The target is a GNAT family acetyltransferase from Bacillales: MGFTYRTDIPDMDEYYSLYQSTGWNADGLWTKEHMHMALKNSWHVLTVYEDNRLVASGRIVSDGVIQCYVCDMIVLPAYQKQGLGRVVMDQLINHCRSRGIRWIQLSSAQGKSGFYTQFGFQERPAGAPGMTLFL

The starting design was a 73-residue minibinder: NDDATSPSIKLDEDGELTVYIRVDGEWTEVEPEDLEETGEEWKEEHADDPELVRAIEDVVALALRLLEFLRRQ

The site comprised the target's N-terminal segment, M1 to D8, which includes a β-strand, the nearby K40, H44 and L46, and a helical face running from R86 to R99. The starting binder could not be placed on the target with confidence. Nothing was measured in the laboratory; all structures and binding effects were computed.

## Variant 1

S6A+S8A removed two hydroxyls from the binder's first strand, where no contacts could yet be assigned. Computed binding was essentially unchanged, so the starting design stayed. A6 lay against target D8 and A8 against target R6, without evident benefit.

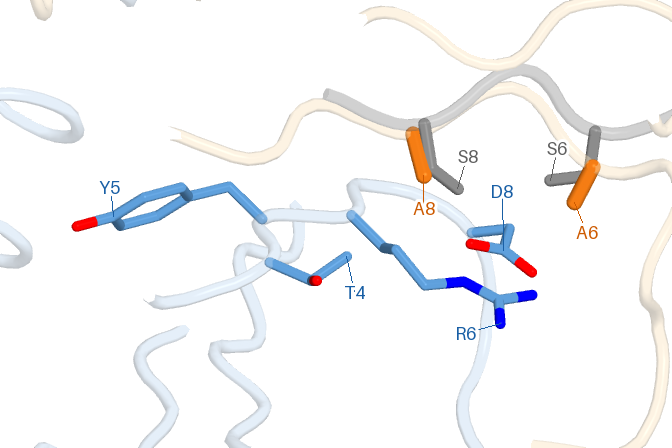
S6A+S8A near target T4, Y5, R6 and D8, with the old binder overlaid on the new pose, old side chains gray, new ones orange and target residues blue. Here and below, any dashes link polar atoms that lie close in one sampled model; the text counts only contacts that most of the models share.

## Variant 2

L66N put an amide in place of a leucine in the binder's second helix, whose partners were unknown. It was predicted to impair binding and was dropped. The placement remained uncertain, but asparagine favors helices less than leucine and offers less hydrophobic surface.

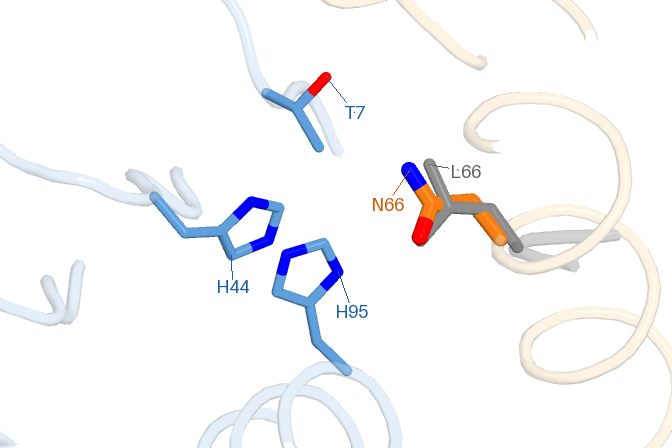
L66N with target T7, H44 and H95, the old binder overlaid.

## Variant 3

S8Y+D58T altered the first strand and second helix, again at residues without defined contacts. The variant scored level with the start and was not kept. Y8 rested on target T4 and R6, while T58 only grazed target T7 and H44.

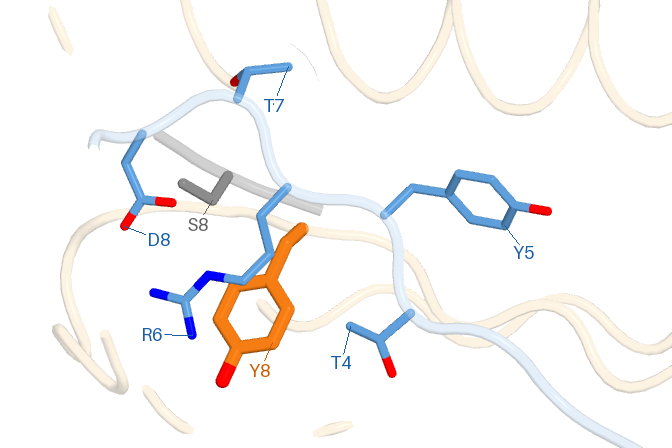
S8Y beside target residues T4 to D8.

## Variant 4

D58N neutralized the same helical aspartate on its own. Predicted binding held steady, and the start remained the current lead. With the binder still not reliably docked, this said little about the charge.

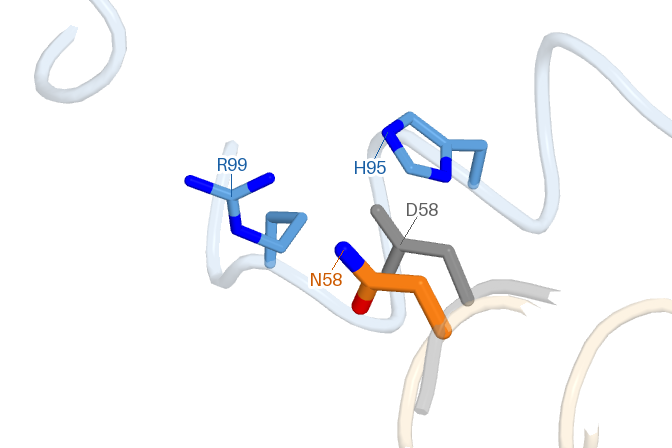
D58N with target H95 and R99.

## Variant 5

R54Q removed a positive charge from the second helix, at a position with no known partner. This was a predicted gain, and the variant became the current lead. Q54 just brushed target R99, so relief of repulsion between two arginines is a plausible reason.

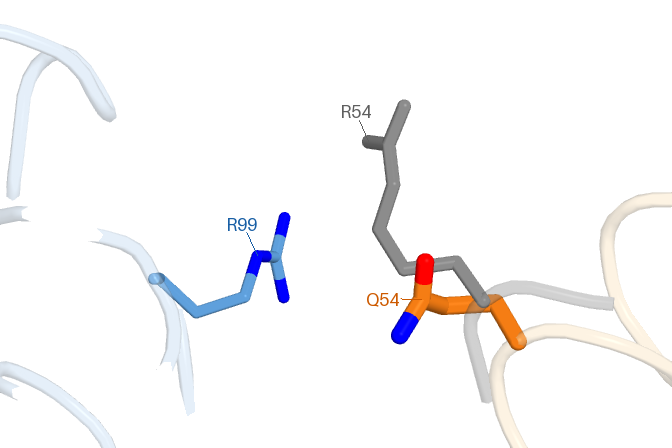
R54Q and target R99.

## Variant 6

F69Y added a hydroxyl to a second-helix ring that lay against target R86 and V87. Computed binding went up sharply, and the substitution was carried forward. Y69 kept target V87 and reached D90, a partly polar setting that may suit tyrosine.

The binder also shifted, and its first strand slid two residues along the target's. The backbone of binder I9 now paired with target T7 instead of Y5, and that of L11 with Y5 instead of F3. The gain may owe as much to this rearrangement as to the hydroxyl's own contacts.

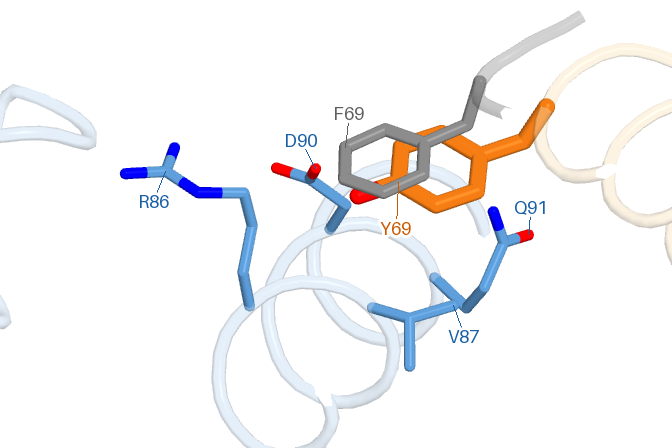
F69Y among target R86, V87, D90 and Q91.

## Variant 7

R22G stripped the side chain from a second-strand residue that made only glancing contact with target D8. The result was a large predicted loss, and it was rejected. G22 had no lasting contact; elsewhere, binder Y69 left target D90 and binder R65 hydrogen-bonded to target Q91. Glycine may have loosened the binder's sheet, and any attraction to D8 was gone.

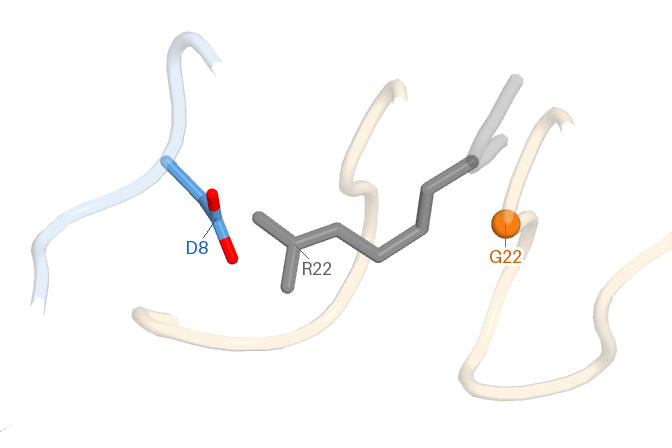
R22G and target D8.

## Variant 8

L62V shortened a second-helix leucine that rested on target Q91. The variant scored far below the current lead. V62 touched target T7 instead, and binder I9 and L11 lost their backbone bonds to target T7 and Y5. A shorter, β-branched side chain probably seated the helix differently, disturbing the neighboring strand.

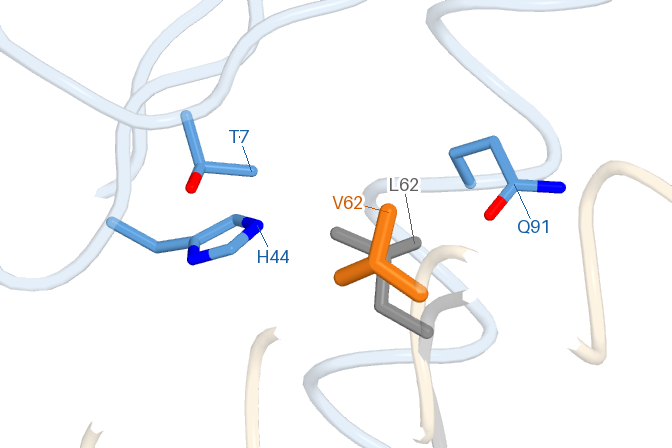
L62V with target T7, H44 and Q91.

## Variant 9

S8L+L11N changed two first-strand residues: S8 touched target D8, and L11 paired with target Y5 through its backbone. Together they were expected to reduce affinity greatly and were discarded. L8 lay on target T4 and R6, N11 bonded to the backbone of target F3, and binder I9 lost its bonds to T7. The strand had changed register, but neither substitution can be blamed separately.

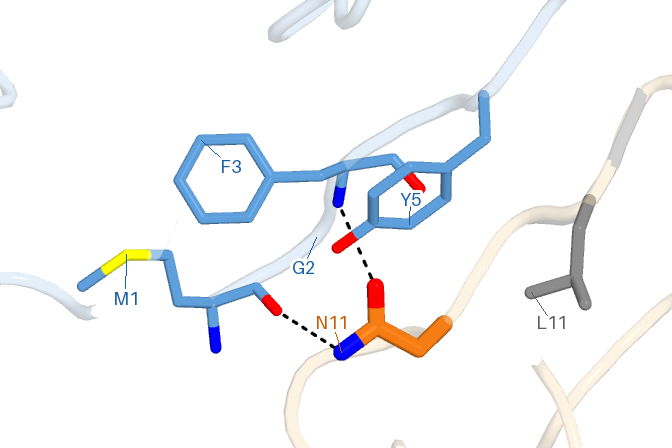
L11N with target M1, G2, F3 and Y5, the old binder overlaid.

## Variant 10

D58E+L70N modified two second-helix residues. D58 contacted target H95 and formed a salt bridge with R99, while L70 sat against target Y5. Computed binding fell steeply, leaving the current lead in place. E58 preserved the aspartate's contacts, whereas N70 lost hold of Y5 and binder Y69 left target D90. The missing leucine is the likelier cause, though it was not tested alone.

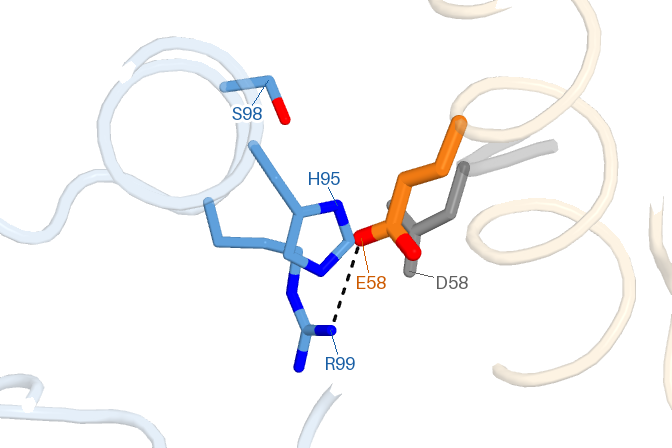
D58E with target H95, S98 and R99.

## Variant 11

P7F+R65S replaced a first-strand proline that had no persistent contact and a second-helix arginine lying against target N94. The pair was predicted to improve binding greatly and joined R54Q and F69Y in the current lead.

F7 nestled against target Y5, T7 and L46 and made backbone hydrogen bonds with T7, while S65 hydrogen-bonded to target N94. The binder shifted, returning I9 to target Y5 and L11 to target F3. Proline lacks a backbone NH, so replacing it plausibly extended the strand pairing while the ring covered a hydrophobic patch. The two substitutions' shares of the gain remain unresolved.

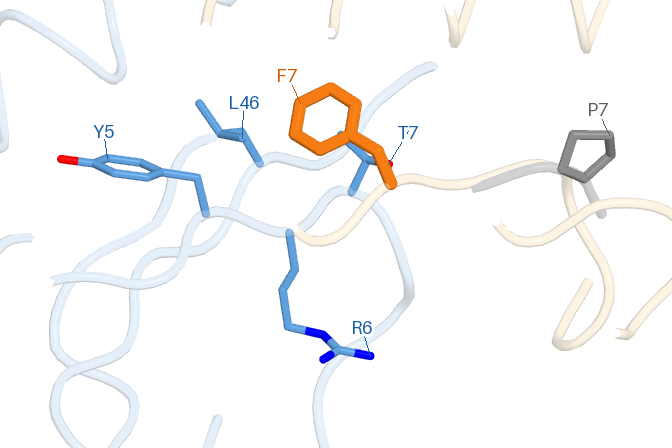
P7F with target Y5, R6, T7 and L46, the old binder overlaid.

## Variant 12

L11I exchanged isomers at the first-strand position paired with target F3. There was no appreciable predicted change, and leucine stayed. I11 made the same backbone bond, which either aliphatic side chain could apparently support.

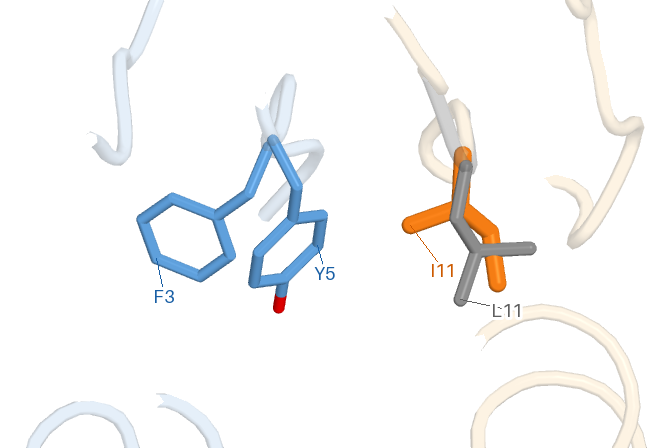
L11I beside target F3 and Y5.

## Variant 13

L11F+R22L enlarged that same leucine and replaced the second-strand arginine at the fringe of target D8. The variant scored far below the current lead. F11 lost the backbone bond and only skimmed target M1 and F3, L22 found no stable partner, and binder N1 formed backbone bonds with target K40 and S42. The ring may have been too bulky, although arginine 22 had also been removed in an earlier large predicted loss.

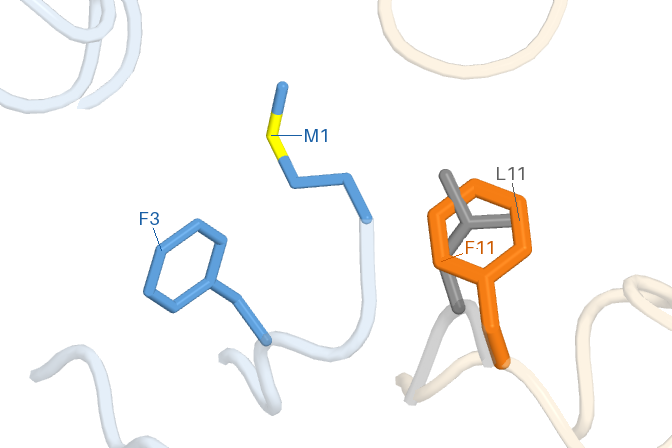
L11F with target M1 and F3.

## Variant 14

F7M+S8G altered adjacent first-strand residues. F7 paired with target T7 and covered Y5 and L46, while S8 hydrogen-bonded to target R6. Computed binding dropped heavily, and both were rejected. M7 kept the bonds to T7 but lost Y5 and L46, and G8 lost the bond to R6. Backbone pairing at position 7 was apparently insufficient, though glycine's flexibility could also have weakened the strand.

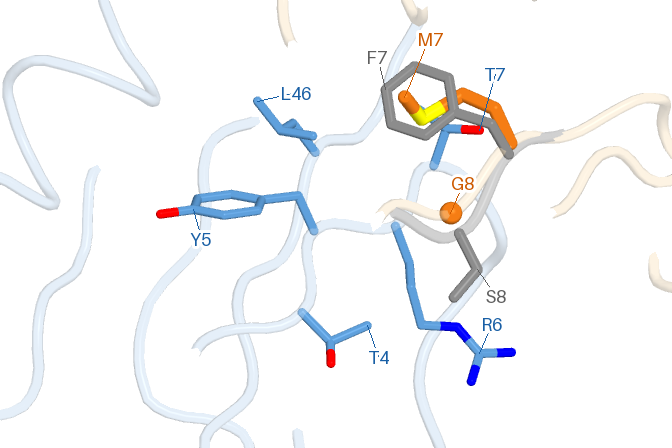
F7M+S8G with target T4 to T7 and L46.

## Variant 15

K10R swapped positive side chains at a first-strand position resting on target T4. Predicted binding was about the same, so lysine remained. R10 kept the contact, consistent with either long side chain serving there.

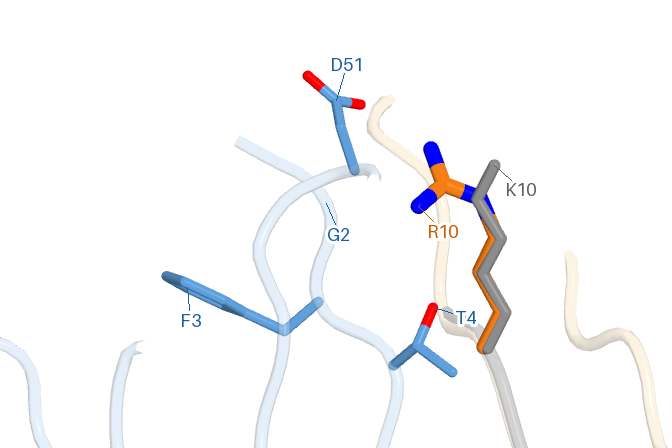
K10R with target G2, F3, T4 and D51.

## Variant 16

I9D introduced a charge at the first-strand residue whose backbone paired with target Y5. It was predicted to impair binding severely and was dropped. The binder shifted, with D9 now paired to target F3 and binder F7 to target Y5 rather than T7. Aspartate is a poor strand former and probably fitted badly on the same face as the hydrophobic F7 and L11.

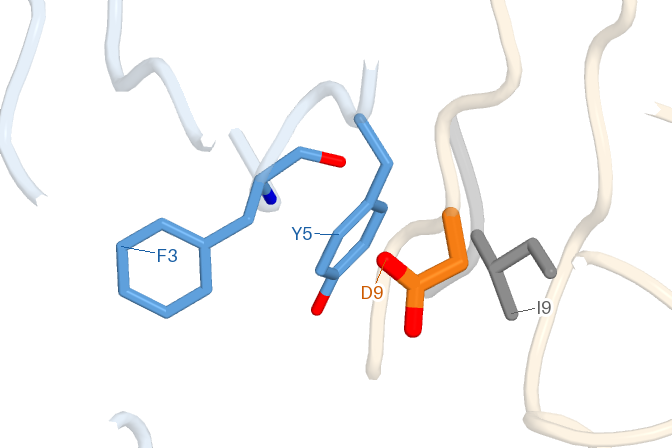
I9D with target F3 and Y5, the old binder overlaid.

## The design and its target

The best design came from variant 11 and carried P7F+R54Q+R65S+F69Y. It scored far above the start, with a confidently modelled interface: NDDATSFSIKLDEDGELTVYIRVDGEWTEVEPEDLEETGEEWKEEHADDPELVQAIEDVVALALSLLEYLRRQ

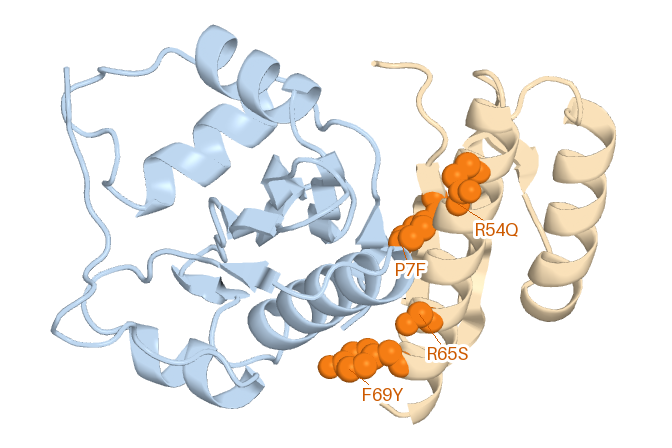
The final complex, with the target pale blue, the binder pale orange and side chains differing from the start as orange spheres.

The predictions favor a binder that pairs a strand with the target's N-terminal strand and lays a helix alongside. Binder positions 7, 9 and 11 make backbone bonds to target T7, Y5 and F3. The preferred side chains were phenylalanine at 7, covering target Y5 and L46, isoleucine at 9, and leucine or isoleucine at 11. Between them, serine at 8 bonds to target R6, and lysine or arginine at 10 rests on T4. Binder W27 adds contact with target R6 and D8, though it was never varied.

On the helix, the predictions favor leucines at 62, 66 and 70, against target H95, Q91 and Y5, and tyrosine at 69 over target V87. Serine at 65 bonds to target N94. Near target R99, the favored design has an acid at 58 and neutral glutamine at 54.

The predictions argue against aspartate at 9, glycine at 22, valine at 62 and asparagine at 66. On the weaker evidence of paired substitutions, they also disfavor proline or methionine at 7, glycine at 8, asparagine or phenylalanine at 11, and asparagine at 70.